How can a nanobody bury hydrophobic surface on a site where aromatic and aliphatic side chains lie among acidic loops, without stranding polar groups away from water? That is the problem posed by this target, a bacterial bifunctional deaminase-reductase C-terminal domain-containing protein from Pseudomonadota.

Target sequence: MRKVILYIATSLDGFIAGPQRQLDWLFNDQDYGYTEFYKGIDTILMGRITYEDILGFGDWPFDGVQTLVFSHTFHGGGNGVRFTREPPASVVQRLKSQPGKHIWLGGGGKLVADFHKADLIDEMVISIHPIVLGEGIPLFPPTGIRRDFKLLGVEGFDSGLVQMRYGRG

Starting nanobody: EVQLVESGGGLVQPGGSLRLSCAASDYNISFLAMGWYRQAPGKGREFVAAITWSGRTRYADSVKGRFTISRDNSKNTVYLQMNSLRAEDTAVYYCAAIDARYIRGPYWGQGTQVTVSS

Predicted starting complex, target first:
């Protein structure tokens, strides 16, 4: 069964980026399971701001997968990128009705919050970096919504990074 | 923290060659897509060339056939070989990187000046 997987890095205090989207704190010394995770997906779900940040690079880095960008603005496609105005629940229902690999919920924070509100996250793989940022863009902004999850696995690394995997409770 | 440092710029006559280098410190480029951009005075930053972590390359039409991007992961460096240089290639050249594992970037270097004049 296709799963929506939140595969993402955070600080120890729960931020996915600094307040101006700074990522200088992210470790890049090891793979941390990315290569194996990436083989298991065929679709990336992405917010417009995240798409625009990557677009500034000029070449699209995600070979072999389709990217769906949630946006009310129509822009050109290509390189496996499509835009959608559909609600997240409708997109997920359509993707899960088709055969395929898993679906990577890539972020940013607003898209993660929307998926959380609609109970659309099946698994989370969270790479916790051993840094307190003190402020930033939260992984889970306050929404008033409580959900329980089940621990599926934990791996610690010599770098101090801890990777936790959770599934539906 | 990622640091991208460009080098190899300078003054060269038309038809000449330069080789730019982009070295990463405290950062493993094998997980990065890397690229070169340039900015002439009074103009916007424009794409020049890119190379994925798997080695696939792309070039702007204006440089195709003259410029070659390459990577040497063992030296943690990306190169731009620039041949048959023209006056319109004069610009500050910036190295950039995207870490696909975090769907984040680009990270930018400080730039190196290339001047093509007779």
């Amino acid at each position: 069964m296709r799963k929506v997987i939140l595969y993402i890095a955070t600080s120890l205090d729960g931020f996915i980026a600094g307040p101006q989207r700074q990522l200088d704190w992210l470790f890049n010394d090891q793979d941390y399971g990315y290569t194996e995770f990436y083989k298991g997906i065929d679709t990336i779900l992405m917010g417009r701001i995240t798409y625009e940040d990557i677009l500034g690079f000029g070449d699209w880095p995600f070979d072999g997968v389709q990217t769906l960008v949630f946006s009310h603005t129509f822009h050109g496609g290509g390189n496996g990128v499509r835009f959608t105005r559909e609600p997240p629940a409708s997109v997920v229902q359509r993707l899960k009705s088709q055969p395929g690999k898993h679906i990577w919920l890539g972020g940013g924070g607003k898209l993660v919050a929307d998926f959380h509100k609609a109970d659309l996250i099946d698994e989370m793989v969270i790479s916790i970096h051993p840094i307190v940022l003190g402020e930033g863009i939260p992984l889970f902004p306050p929404t008033g919504i409580r959900r329980d999850f089940k621990l599926l696995g934990v791996e610690g690394f010599d770098s101090g990074l801890v990777q936790m995997r959770y599934g539906r409770g | 923290e990622v640091q991208l440092v460009e080098s190899g710029g300078g003054l060269v006559q038309p038809g000449g060659s330069l080789r730019l280098s982009c070295a990463a410190s405290d950062y493993n480029i094998s997980f990065l897509a890397m690229g070169w951009y340039r900015q002439a005075p009074g103009k916007g930053r424009e794409f020049v060339a890119a190379i994925t972590w798997s080695g696939r390359t792309r070039y702007a039409d204006s440089v195709k056939g003259r410029f070659t991007i390459s990577r040497d992961n063992s030296k943690n460096t990306v190169y731009l070989q620039m041949n048959s240089l023209r006056a319109e290639d004069t610009a500050v050249y910036y190295c950039a990187a995207i870490d696909a594992r975090y769907i984040r970037g680009p990270y930018w270097g400080q730039g190196t000046q290339v001047t093509v004049s007779s």

Residues are numbered sequentially along each chain, not by an antibody scheme. Every structure here, and every gain, loss or tie, is a computed estimate rather than a measurement.

What does D99S do in the binder's CDR3?

Prediction: Affinity rises, and this becomes the working design. Asp99 only grazes target Asn28, whereas Ser99 hydrogen-bonds to it. Binder Arg101 also gains bonds to this loop, though some bonds elsewhere are lost. A small neutral hydroxyl probably suits the acidic neighborhood better than a carboxylate.

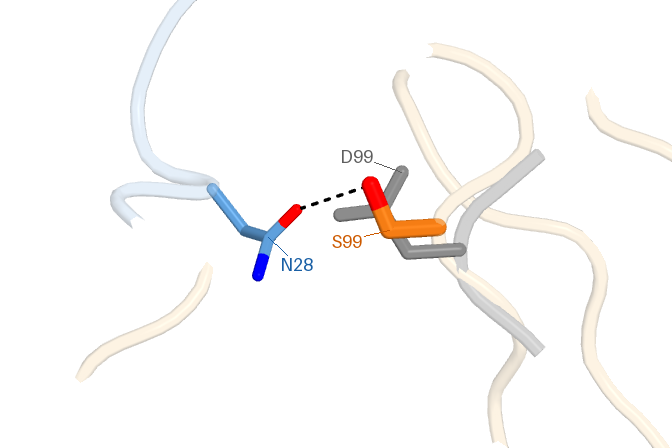
D99S beside target Asn28, with the old side chain gray, the new one orange and target residues blue. Here and below, any dashes link polar atoms that lie close in one sampled model; the text counts only contacts that most of the models share.

How does G35A/T52S/A97L fare, with a replacement in each CDR?

Prediction: It underperforms badly in silico, yields no reliable pose and is dropped. Binder Gly35 and Ala97 lie at the edge of target Phe57, while Thr52 hydrogen-bonds to target Asp63. Crowding near Phe57 is plausible, but no replacement can be singled out.

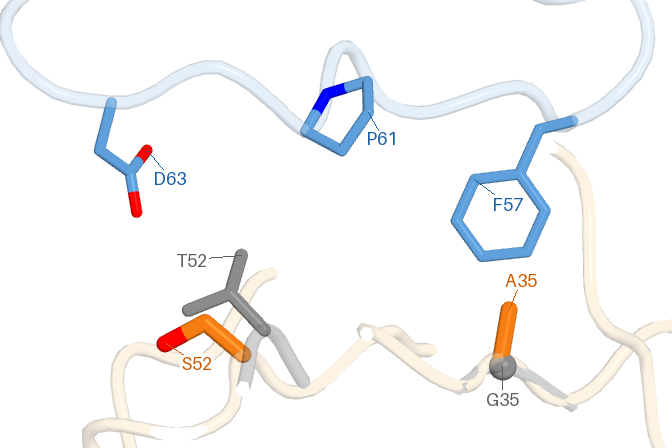
T52S and G35A overlaid on the earlier pose, near target Phe57, Pro61 and Asp63.

What follows from R56K/R101L, in CDR2 and CDR3?

Prediction: Affinity decreases, so both arginines stay. Binder Arg56 forms salt bridges with target Asp59 and Asp63, while lysine merely brushes Asp63. Leu101 touches target Asn28 and Tyr34 but cannot reproduce arginine's hydrogen bonds to the Phe27–Asp31 stretch. Either loss could matter.

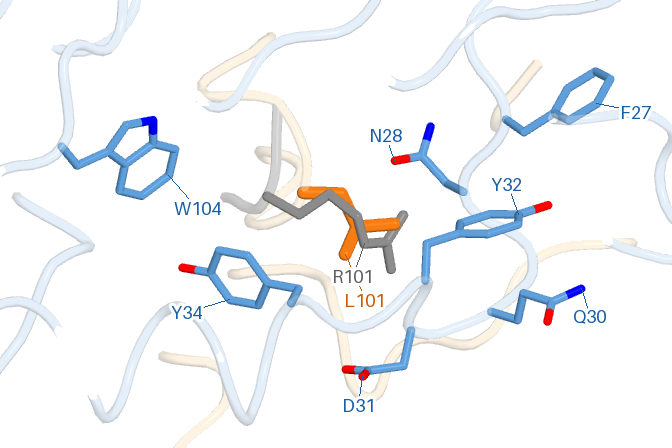
R101L among target Phe27, Asn28, Gln30, Asp31, Tyr32 and Tyr34.

What about F31Y/T52D/R104Y, across the three loops?

Prediction: The calculation strongly disfavors it and finds no dependable pose, so it is discarded. Binder Phe31 rests against target Asp29 through Asp31, and Arg104 against Leu23. Asp52 would put a negative charge where threonine bonds to target Asp63, a possible repulsion that this step does not isolate.

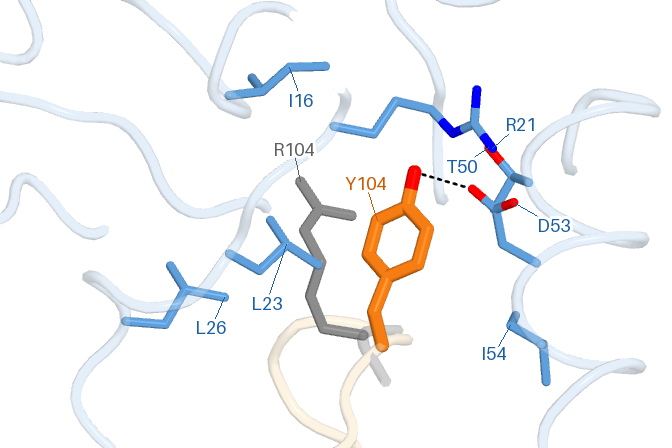
R104Y near target Ile16, Arg21, Leu23 and Leu26.

What happens with Y102W in CDR3?

Prediction: Affinity is essentially unchanged, and tyrosine stays. Both rings contact target Ala9, Leu26 and His129, and the hydrogen bond to the Phe27 backbone persists. Tryptophan also reaches target Tyr7, Tyr32, Ser127 and Leu161, while binder Arg101 loses its bond to Phe27. Wider contact brings no net benefit here.

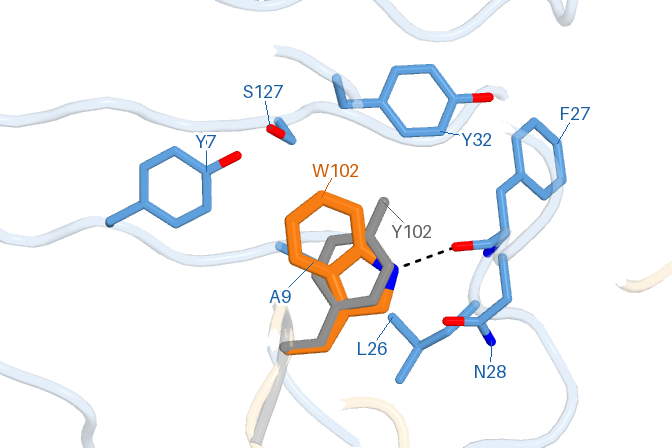
Y102W among target Tyr7, Ala9, Leu26, Phe27, Tyr32 and Ser127.

What is the effect of G35D in CDR1?

Prediction: Affinity falls steeply, with no trustworthy pose, and glycine is kept. Binder Gly35 makes only glancing contact with target Phe57. Aspartate probably forces bulk and charge into a tight spot beside that hydrophobic ring.

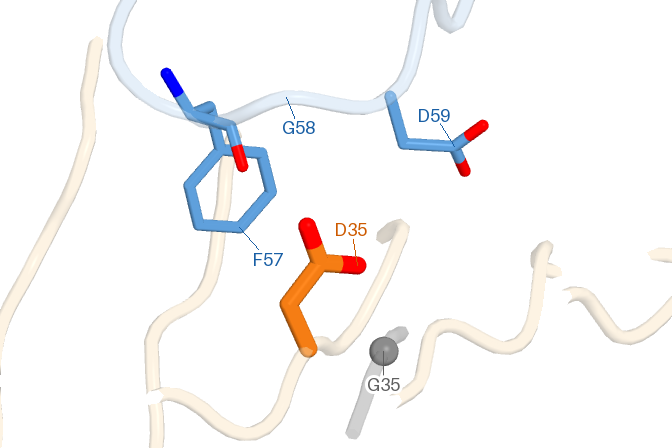
G35D near target Phe57, Gly58 and Asp59.

How does the CDR3 pair R104N/G105N compare?

Prediction: It underperforms by a wide margin in silico and is set aside, again without a credible pose. The change removes the long binder side chain lying against target Leu23 and adds one where glycine skims target Asp53 and Ile54. Lost packing or restricted backbone freedom could be responsible.

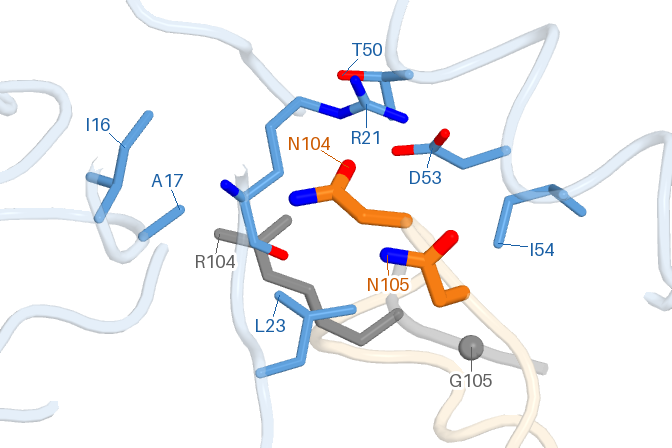
R104N and G105N overlaid on the earlier pose, near target Leu23, Asp53 and Ile54.

And G105I/P106F, just along the loop?

Prediction: Affinity decreases sharply, no pose is convincing, and neither replacement is retained. Binder Pro106 sits against target Phe57, with Gly105 next to the same helix. Glycine and proline often set a loop's shape, which larger hydrophobic residues may disrupt.

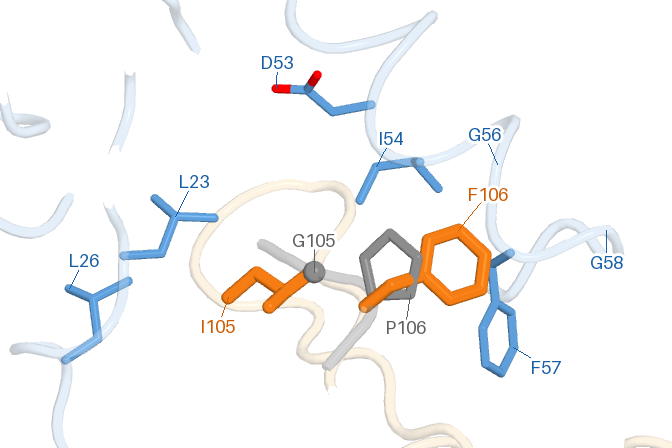
P106F and G105I overlaid on the earlier pose, near target Asp53, Ile54 and Phe57.

What comes of A100P/R101Q/I103L in CDR3?

Prediction: The calculation favors it, and all three replacements enter the working design. Pro100 keeps alanine's contact with target Tyr34 and adds Phe62. Gln101 retains the bond to the Gln30 backbone but gives up arginine's others. Leu103 loses target Thr50 while staying against Met46, Ile54, Phe62 and Trp104. Proline may stiffen the loop usefully, but the gain belongs to the set.

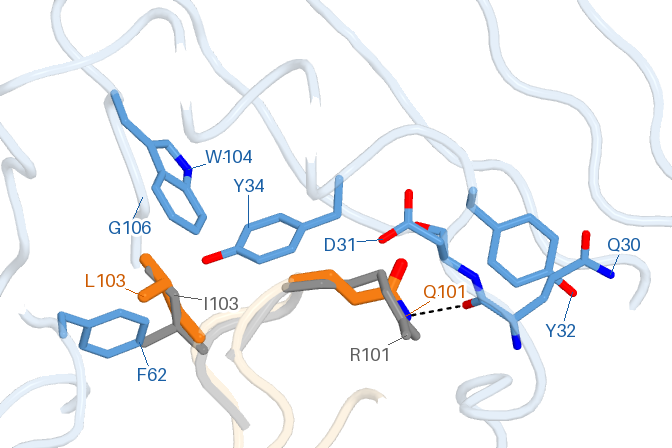
I103L and R101Q near target Gln30, Tyr34, Phe62 and Trp104.

Where does R58N/Q101R/L103R lead, in CDR2 and CDR3?

Prediction: Affinity falls, and the working design stands. Binder position 58 trades its salt bridge with target Asp59 for a hydrogen bond. Arg101 recovers bonds to the target loop, and Arg103 bonds to the Gly106 backbone but loses Met46. Placing charge in that hydrophobic pocket may cost more than the new bonds repay.

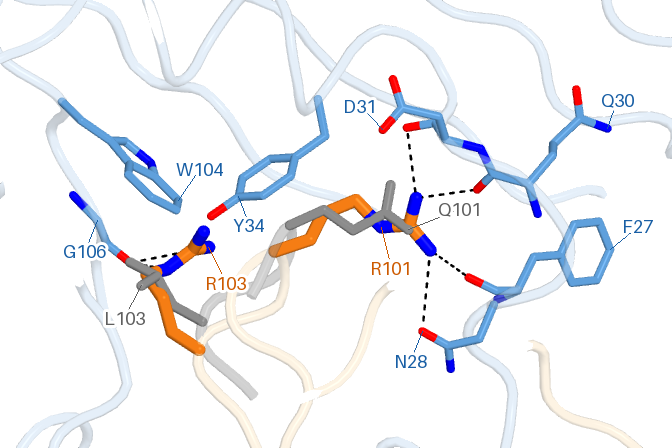
L103R and Q101R near target Asn28, Gln30, Asp31, Trp104 and Gly106.

What does Y27F/Y102W do, in CDR1 and CDR3?

Prediction: It outperforms the working design in silico and takes its place. Binder Phe27 lies against target Asn28, as tyrosine does. Trp102 gives up a hydrogen bond to target His129 but adds contact with Tyr32, Ser127 and Leu161. Binder Gln101 gains a bond to the Tyr32 backbone, Tyr107 gains bonds to target Asn28 and the Leu23 backbone, and Glu1 no longer sits near the like-charged target Asp24. Y102W alone is neutral in the earlier design, so the benefit may come from Phe27 or from the changed context.

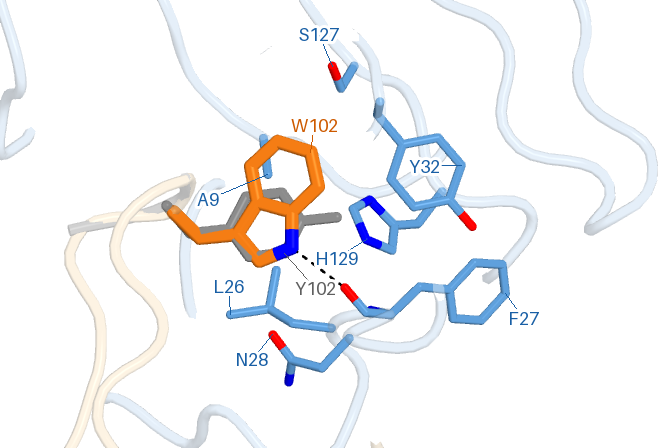
Y102W among target Ala9, Leu26, Phe27, Tyr32, Ser127 and His129.

How does F27V/S99T turn out, in the same two loops?

Prediction: The calculation disfavors it, and it is not adopted. Both new side chains touch target Asn28, but Thr99 lacks serine's hydrogen bond. Binder Tyr107 also loses its bond to Asn28, and Glu1 approaches target Asp24 again. These branched side chains may fit less well around Asn28.

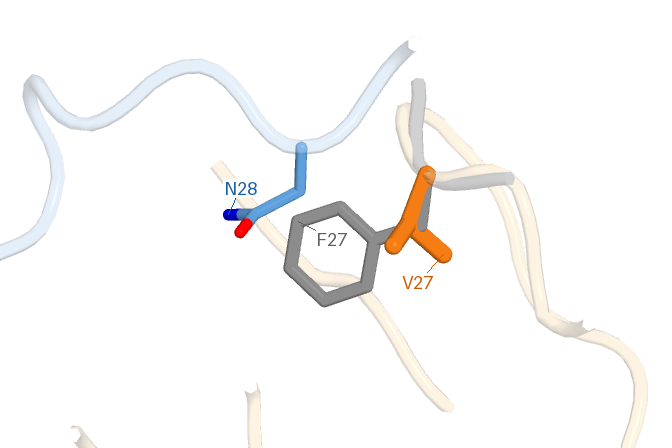
F27V beside target Asn28.

What results from I98Q/P106L in CDR3?

Prediction: Affinity drops markedly, so neither replacement is kept. Gln98 still contacts target Phe57 and reaches Pro61, but loses isoleucine's contact with Ile54. Leu106 leans on Phe57 more than proline does, while binder Ala50 loses that ring. A polar amide on a hydrophobic patch, or a reshaped loop, could explain the loss.

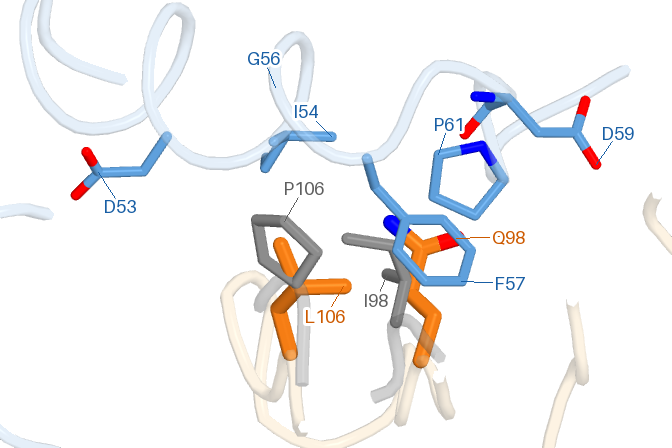
I98Q and P106L near target Ile54, Phe57 and Pro61.

What does F27K alone do in CDR1?

Prediction: It underperforms in silico, and phenylalanine stays. Lys27 still touches target Asn28 and adds a hydrogen bond to the Leu26 backbone. However, binder Tyr107 loses its bond to Asn28, Gln101 shifts from the target's Tyr32 backbone to that of Asp31, and Glu1 nears target Asp24. The ring may help position its neighbors.

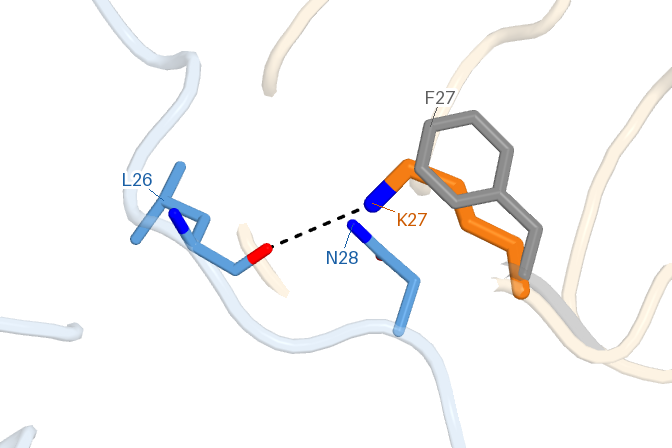
F27K beside target Leu26 and Asn28.

How does F27Y/Q101R fare, in CDR1 and CDR3?

Prediction: Affinity decreases, leaving the working design as it is. Tyr27 keeps the contact with target Asn28, and Arg101 bonds to the backbone of target Gln30 and Asp31, rather than Gln30 and Tyr32. Binder Tyr107 again loses its bond to Asn28. These modest shifts do not reveal which replacement is costly.

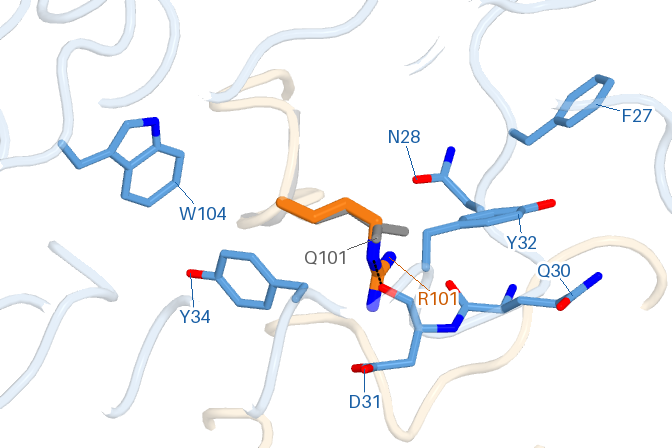
Q101R near target Asn28, Gln30, Asp31, Tyr32 and Tyr34.

The best design overall carries Y27F/D99S/A100P/R101Q/Y102W/I103L. The calculation favors it greatly over the start, with moderate confidence in the modelled interface.

Final nanobody: EVQLVESGGGLVQPGGSLRLSCAASDFNISFLAMGWYRQAPGKGREFVAAITWSGRTRYADSVKGRFTISRDNSKNTVYLQMNSLRAEDTAVYYCAAISPQWLRGPYWGQGTQVTVSS

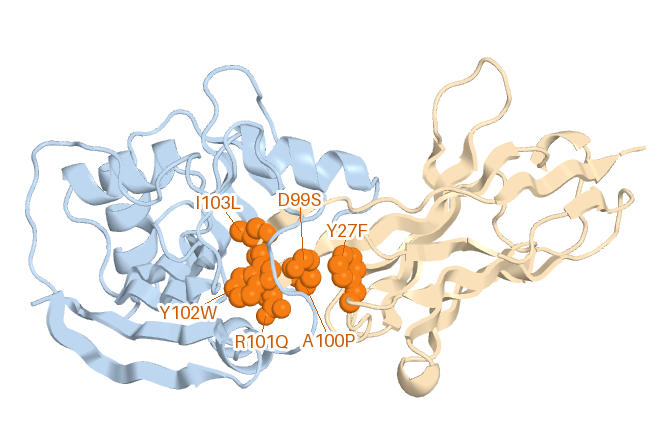
The final complex, with the target pale blue, the binder pale orange and side chains that differ from the start as orange spheres.

What does this target want from a binder? The predictions favor a CDR3 that covers hydrophobic surface: Ile98 on target Ile54 and Phe57, Pro100 on Tyr34 and Phe62, an aromatic residue at 102 near Ala9, Leu26 and His129, and an aliphatic one at 103 against Phe62 and Trp104. Along the target's Asn28–Tyr32 loop they favor the binder's neutral polar Ser99 and Gln101, with Phe27 alongside. Binder Arg56 and Arg58 complement target Asp59 and Asp63, while Arg104 and Tyr107 cover target Leu23.

The clearest things to avoid are aspartate at binder positions 35 and 99 and lysine at 27. With less certainty, since the evidence comes from combined replacements, the predictions also discourage enlarging binder Gly105 or Pro106, placing an acid at 52, and putting polar or charged side chains at 98 or 103.